# Editing a nanobody against a DUF2541 family protein

The target is a DUF2541 family protein from Alphaproteobacteria, possibly a single domain of it, and the binder is a 119-residue nanobody. All structures and binding outcomes here are computed, not measured.

Target sequence: MVPKSLVPAFLGFALGVAATAPAAAQQVDFLGSRMVADLSETDVIQADGAERYTAVRLCVAQRAVHFRDLDVFFANGGHQDSIVRLEIPAGDCTRWIDLRGGARNIDRIVMRYDTLVNMGVQAEVSAYGRR

Starting nanobody: QVQLVESGGGLVQAGGSLRLSCAASGYNFSLYIMGWYRQAPGKERELVAGIEPPGSTKYYADSVKGRFTISRDNAKNTVYLQMNSLKPEDTAVYYCAARSILDLDLAYWGQGTQVTVSS

Backbone model:
């Protein structure tokens, strides 16, 4: 038997502050993008370093990209080398890649990859940060 | 929940233009990759154009490149597809779709709007 508790009356009597939860609307920021040229092996996405992030994700447009390696350089001079051998189809993204050490300011993301580009349309890689 | 409402479809003569709109409501529009898909009778649904937040990265199917332009207005939570130089083979139901950057398995679809291009 679940009684109709007086919980609403109990809480309502306290006249507590109606705290609105903080808006979590902006949990993901765009960090930058690069067009992947034919035969290109390395590209760099420069971030502005203004916010701290707990993880990054790369999304691929136009053509598939084969990632060999992803290196995230932090504003304090450190870096994190993520060993990824991932083929990401156009319209898809990597998993969230957690950054070590909690929330970090990002200086740049260095991507190493195999050339998969045909002669029509170049791939585009976009980076996002999760706060 | 994200809700997507398409508008702007109709009948148009070949060579003409239409502008499709997709109004999104719900949580944070800026967390979504927005896209237009189309499906002609008896064919599979295909991606026509896509746009990633905040709006600089765009994708077009080869069949529409140079004729269609996708754009987004983040203040209005709306994505547009400007369709120029329309051909009869562009005849289809056009669907707006949203895919979450936070969770790529989370996707939403509109009900679709009919575009018919007469020769």
């Amino acid at each position: 038997m679940v009684p109709k508790s007086l919980v609403p009356a109990f809480l309502g009597f306290a006249l507590g502050v109606a705290a609105t939860a903080p808006a979590a609307a902006q949990q993901v920021d765009f960090l930058g993008s690069r067009m992947v040229a034919d035969l290109s092996e390395t590209d760099v996405i420069q971030a502005d370093g203004a916010e701290r992030y707990t993880a990054v994700r790369l999304c691929v447009a136009q053509r598939a990209v084969h990632f060999r390696d992803l290196d995230v350089f932090f504003a304090n001079g450190g870096h994190q080398d993520s060993i990824v051998r991932l083929e990401i189809p156009a319209g898809d993204c990597t998993r969230w890649i957690d950054l070590r050490g909690g929330a970090r300011n990002i200086d740049r993301i260095v991507m190493r990859y195999d050339t998969l580009v045909n002669m029509g349309v170049q791939a585009e890689v976009s980076a996002y940060g999760r706060r | 929940q994200v809700q997507l409402v398409e508008s702007g479809g109709g009948l148009v003569q070949a060579g003409g233009s239409l502008r499709l709109s997709c109004a999104a409501s719900g949580y944070n529009f800026s967390l979504y990759i927005m896209g237009w898909y189309r499906q002609a009778p008896g064919k599979e649904r295909e991606l026509v154009a896509g746009i990633e937040p905040p709006g600089s990265t765009k994708y077009y199917a080869d069949s529409v490149k140079g004729r269609f332009t996708i754009s987004r207005d983040n203040a209005k939570n709306t994505v547009y597809l400007q369709m120029n130089s329309l051909k009869p083979e562009d005849t289809a139901v056009y669907y707006c779709a949203a895919r979450s950057i936070l969770d790529l398995d989370l996707a939403y679809w509109g009900q679709g709007t009919q575009v018919t291009v007469s020769s």

Numbering runs sequentially along each chain, not by an antibody scheme. The starting design leans on target strands and nearby loops, mainly through CDR2 and CDR3. In CDR2, E52, P53 and T57 form hydrogen bonds along the target strand bearing E124, S126 and Y128. In CDR3, R99 pairs with target D92, while I101, L102 and L104 cover a patch that includes target V28, R57, C93 and W96. CDR1 contributes L31, against target V28. This design is the current lead as the steps begin.

## Step 1: P54D/R99N/L102T

Binder P54 rests on target F30. R99 makes its salt bridge to target D92 and a hydrogen bond to the G91 backbone, and L102 lies against target V28 and R130. The variant is predicted to bind more weakly and has no reliable placement. Losing the positive charge and making two nonpolar contacts polar could each contribute.

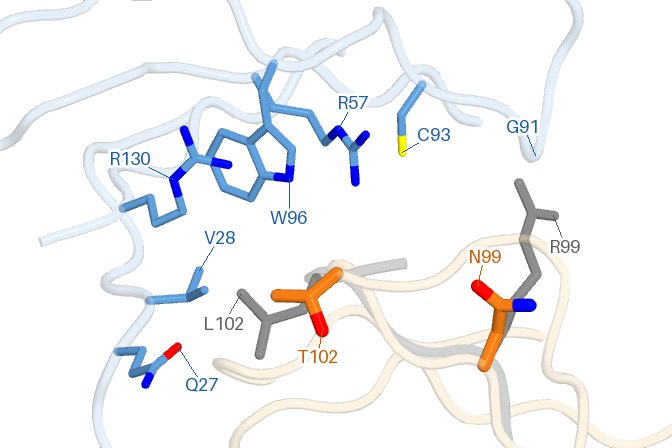
L102T and R99N on the earlier pose, near target V28, G91 and R130, with old side chains gray, new ones orange and target residues blue. The close-ups each come from a single predicted structure, whose polar contacts are dashed; the text counts only contacts that most of the models share.

## Step 2: P53L/D103E

In CDR2, P53 sits against target Y128 and hydrogen-bonds to it through the backbone, while D103 in CDR3 only grazes target R57. The pair is predicted to weaken binding, and the pose becomes uncertain. Proline may hold the loop in shape for that bond, though the longer acid at 103 could also be responsible.

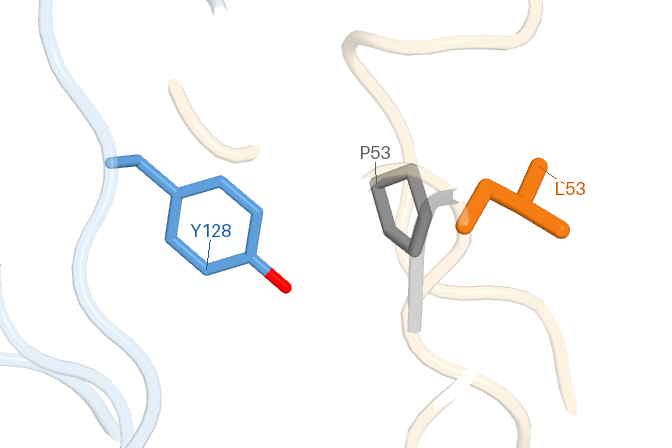
P53L laid onto the earlier pose beside target Y128.

## Step 3: S30T/P54I/L102V

Binder S30, in CDR1, makes no lasting contact, whereas P54 meets target F30 and L102 meets target V28 and R130. These edits are computed to be unfavorable, with no dependable pose. All three new residues branch at the beta carbon, which may crowd the loop backbones, and valine also has less reach than leucine.

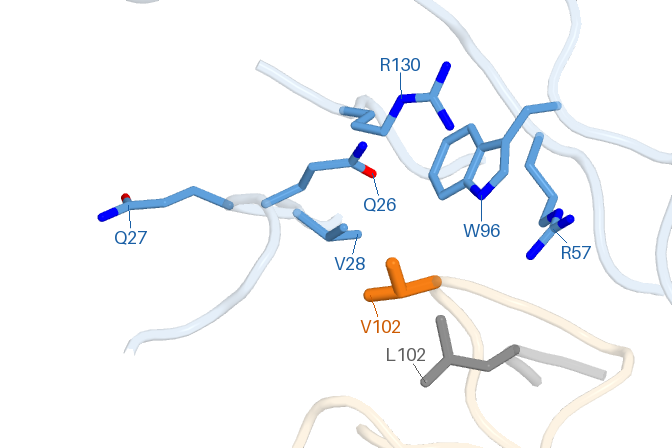
L102V among target Q27, V28, W96 and R130.

## Step 4: I33Y/L104Y

Binder I33 brushes target C93, and L104 nestles against target R57 and C93. With tyrosine at both, the nanobody is predicted to bind more weakly and cannot be placed with confidence. Two aromatic rings near the same cysteine may need more room than there is.

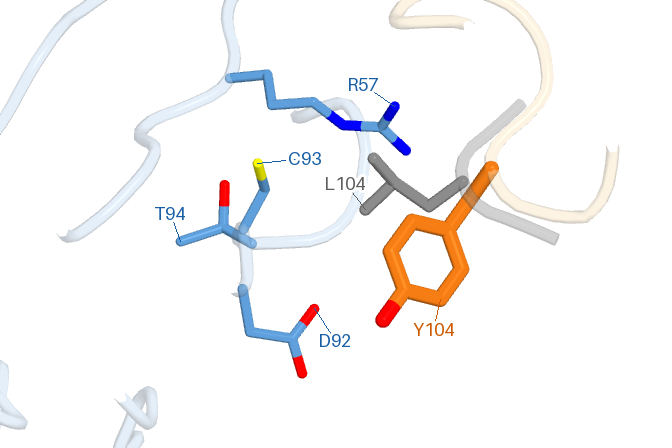
L104Y laid onto the earlier pose near target R57, D92 and C93.

## Step 5: E52S/D103N

Binder E52 hydrogen-bonds to target S126 and Y128, and D103 lies at the fringe of target R57. Removing both charges this way is predicted to be harmful, and no clear pose emerges. Serine may be too small to fill the space at 52, or the acid near R57 may be missed.

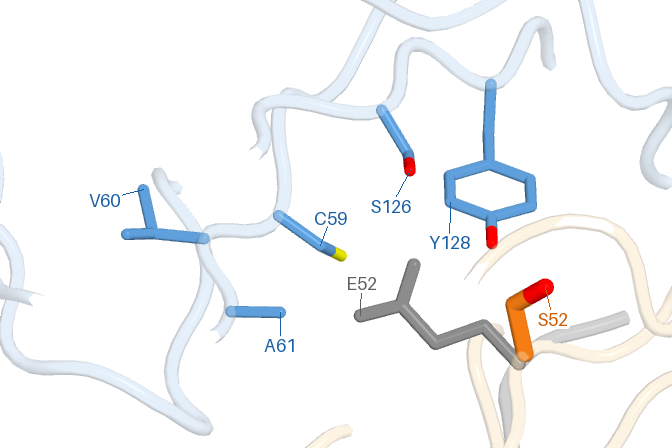
E52S laid onto the earlier pose near target C59, S126 and Y128.

## Step 6: Y27L/N28Y/I101W

Binder Y27 and N28, in CDR1, have no regular partner on the target. I101 fits among target V28, W96 and Y128, with a backbone hydrogen bond to R57. The combination is predicted to weaken binding and leaves the placement unresolved. Tryptophan may overfill this site, although a reshaped CDR1 is also possible.

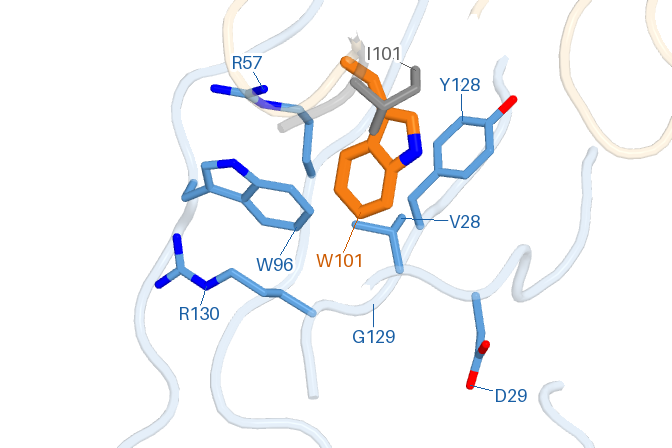
I101W laid onto the earlier pose among target V28, R57, W96 and Y128.

## Step 7: S30H/T57L/L102D

Binder S30 has no stable contact, T57 hydrogen-bonds to target E124 and S126, and L102 covers target V28 and R130. The result is computed to be unfavorable, without a trustworthy pose. Leucine lacks the hydroxyl of T57, and aspartate brings a charge next to V28, so either could be costly.

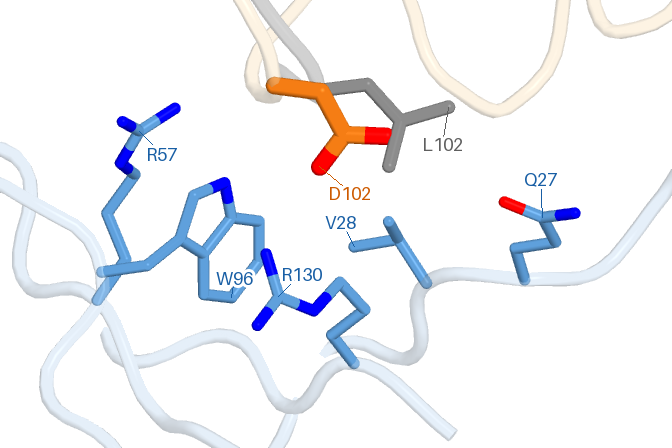
L102D laid onto the earlier pose near target V28, W96 and R130.

## Step 8: S30N/E52L

Binder S30 again starts without a partner, and E52 with its hydrogen bonds to target S126 and Y128. This variant is predicted to bind more tightly and becomes the current lead.

N30 now grazes target V28, while binder I101 loses its contact there. L52 lightly touches target C59, S126 and Y128. Leucine may fill this partly nonpolar spot without the cost of burying a charge, which would also fit the result with the much smaller serine. Neither edit is tested alone, so the credit is shared.

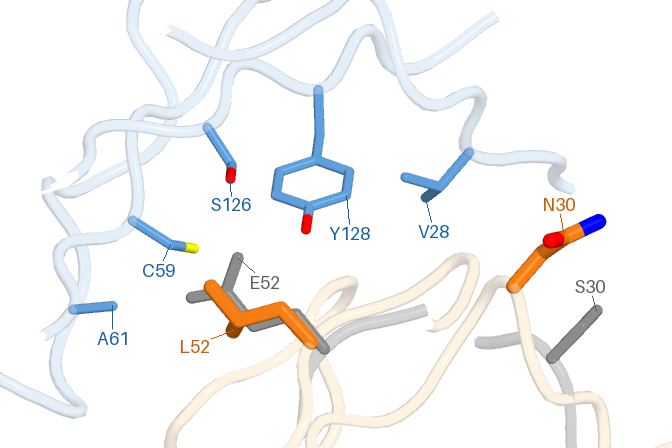
E52L and S30N near target V28, C59, S126 and Y128, with the old binder laid onto the new pose.

## Step 9: P54V/A107D

Binder P54 leans on target F30, and A107 in CDR3 has no persistent contact. The variant is predicted to bind far more weakly than the current lead and has no convincing pose. Valine may give up proline's rigidity without adding useful reach, or the new charge may disturb CDR3.

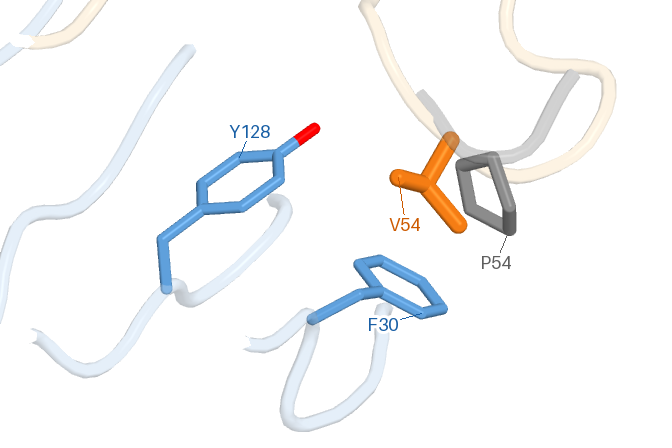
P54V beside target F30 and Y128.

## Step 10: P54L

Here P54, the binder's contact with target F30, is changed alone. Leucine is predicted to strengthen binding greatly, and the edit is carried forward.

L54 reaches target V28, D29 and Y128. Binder I101 regains target V28 but leaves W96, L102 picks up target Q27, and L31 loses V28. The backbone hydrogen bond to target Q62 passes from binder K58 to Y60. A longer nonpolar side chain probably bridges the V28 and Y128 strands better than proline, valine or aspartate can.

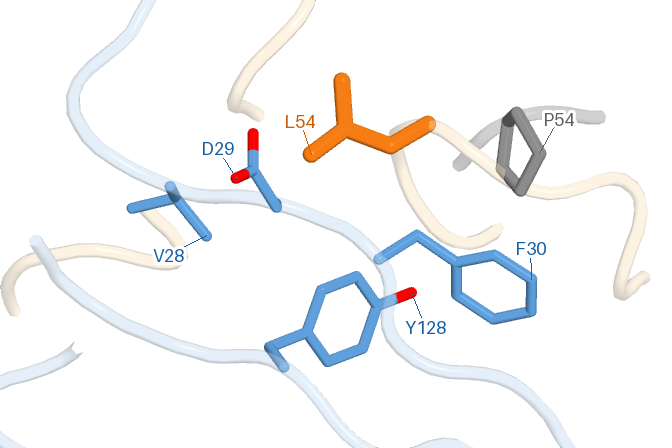
P54L among target V28, D29, F30 and Y128.

## Step 11: L54I

Binder L54, lying across target V28, D29 and Y128, is exchanged for its isomer. The edit is predicted to be harmful, so leucine stays.

I54 keeps those partners and adds target F30, but binder T57 loses its hydrogen bond to target E124. Branching next to the backbone may nudge CDR2 out of position, in line with the earlier isoleucine and valine variants.

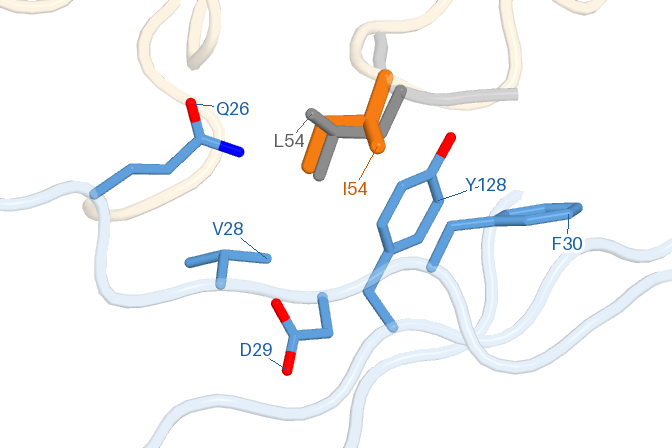
L54I among target V28, D29, F30 and Y128.

## Step 12: R99D/L102M

Binder R99 engages target G91 and D92, and L102 now rests on target Q27 and V28. The pair is computed to be strongly unfavorable.

The pose shifts, and D99 ends up against target L6. M102 touches target Q26, V28 and R130 and keeps the backbone hydrogen bond to W96. Repulsion between D99 and target D92 is the likelier cause, though methionine's share is unknown.

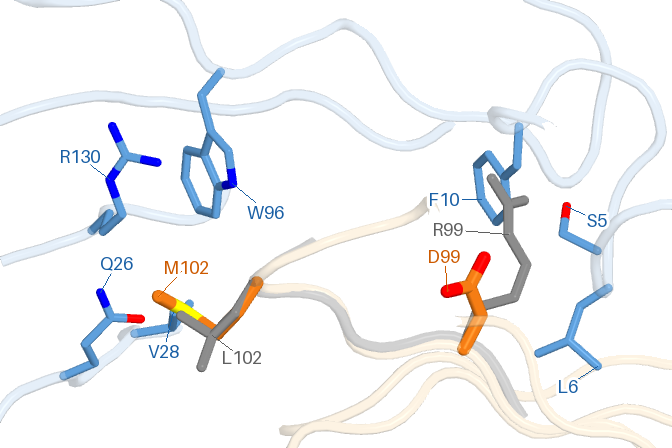
L102M and R99D near target L6, Q26, V28 and R130, with the old binder laid onto the new pose.

## Step 13: Y59W/L102G

Binder Y59 lies against target A61 and G91, and L102 against target Q27 and V28. Together the edits are predicted to weaken binding sharply.

The nanobody moves: W59 retains only target G91, and G102 only its backbone bond to W96. Binder T57 gains target A61, but L54 loses V28, D29 and Y128. A bulkier ring at one edge and a missing side chain at the other may tip the interface.

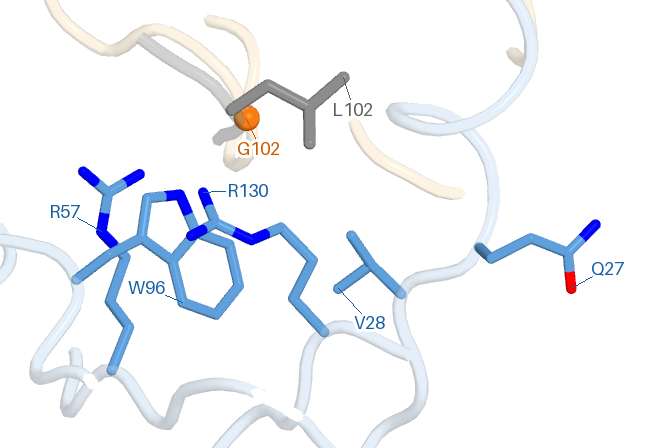
L102G near target Q27, V28, W96 and R130.

## Step 14: S56T

Binder S56, in CDR2, does not consistently meet the target. Threonine is predicted to be harmless but no improvement, and the current lead stands. T56 finds no partner either, so its extra methyl probably faces solvent.

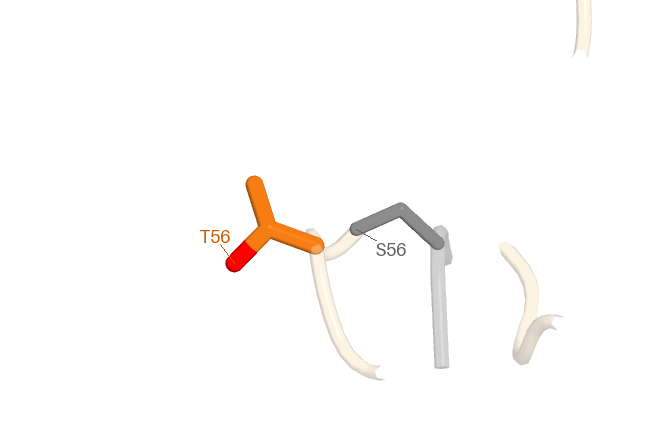
S56T, with no target residue close enough to be drawn.

## Step 15: S56G/A107I

Neither binder S56 nor A107 holds on to the target. The variant is predicted to bind about as tightly as the current lead and is not carried forward. G56 and I107 also stay clear of the target, which suggests room for some variation at both positions.

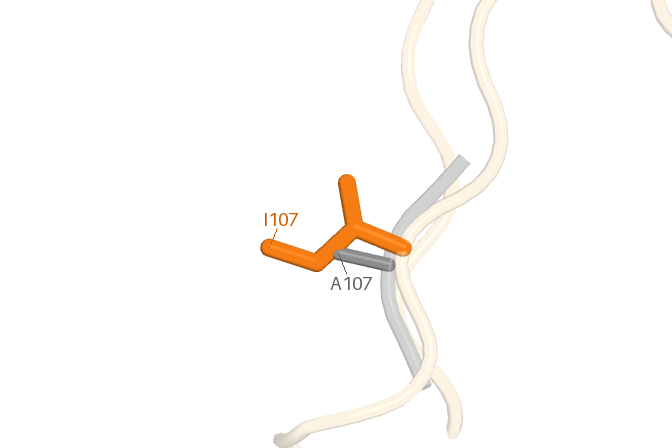
A107I, with no target residue near enough to appear.

## Step 16: S56G/T57S/K58T

Binder S56 and K58 have no firm contacts in the current lead, while T57 sits against target E124 and hydrogen-bonds to it and to S126. The variant is predicted to bind more tightly, and all three edits are kept.

S57 preserves those hydrogen bonds, and G56 remains free. T58 pairs backbone to backbone with target Q62, replacing the bond from binder Y60, and Y59 gains target A90. Threonine favors extended backbones and may help this segment lie along the target. Step 15 hints that G56 adds little, but no edit is isolated.

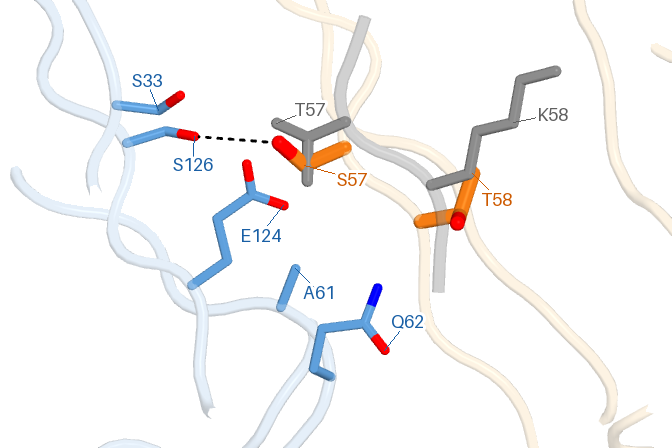
T57S and K58T near target A61, Q62, E124 and S126.

## The final design

The best design is the one from step 16, carrying S30N/E52L/P54L/S56G/T57S/K58T. It is predicted to bind far more tightly than the start, with a confidently modelled interface.

Final nanobody: QVQLVESGGGLVQAGGSLRLSCAASGYNFNLYIMGWYRQAPGKERELVAGILPLGGSTYYADSVKGRFTISRDNAKNTVYLQMNSLKPEDTAVYYCAARSILDLDLAYWGQGTQVTVSS

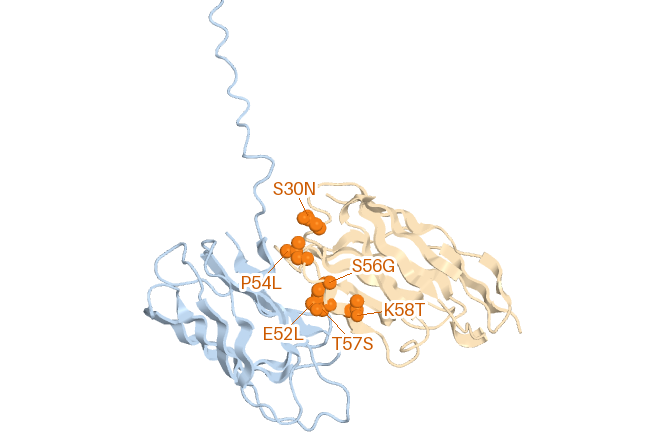
The whole final complex, with the target pale blue, the binder pale orange and side chains that differ from the start as orange spheres.

## What this target wants

The predictions favor nonpolar side chains of the right shape over the target's strands. The clearest case is leucine at binder position 54, spanning target V28, D29, F30 and Y128, where even isoleucine does less well. Beside it, the best design has L52 against target C59 and P53 against Y128. Further along CDR2, the predictions favor a small hydroxyl at 57 for target E124 and S126, a backbone at 58 that pairs with Q62, and Y59 over A61, A90 and G91.

In CDR3, they favor keeping positive R99 opposite target D92, and aliphatic I101, L102 and L104 over the patch around V28, R57 and C93, with backbone hydrogen bonds to R57 and W96. Binder positions 56 and 107 tolerate some change.

The predictions argue against beta-branching at binder position 54, loss of the positive charge at 99, larger rings at 59, 101 or 104, and short or polar residues at 102. Apart from position 54, these warnings rest on combined edits and are less certain.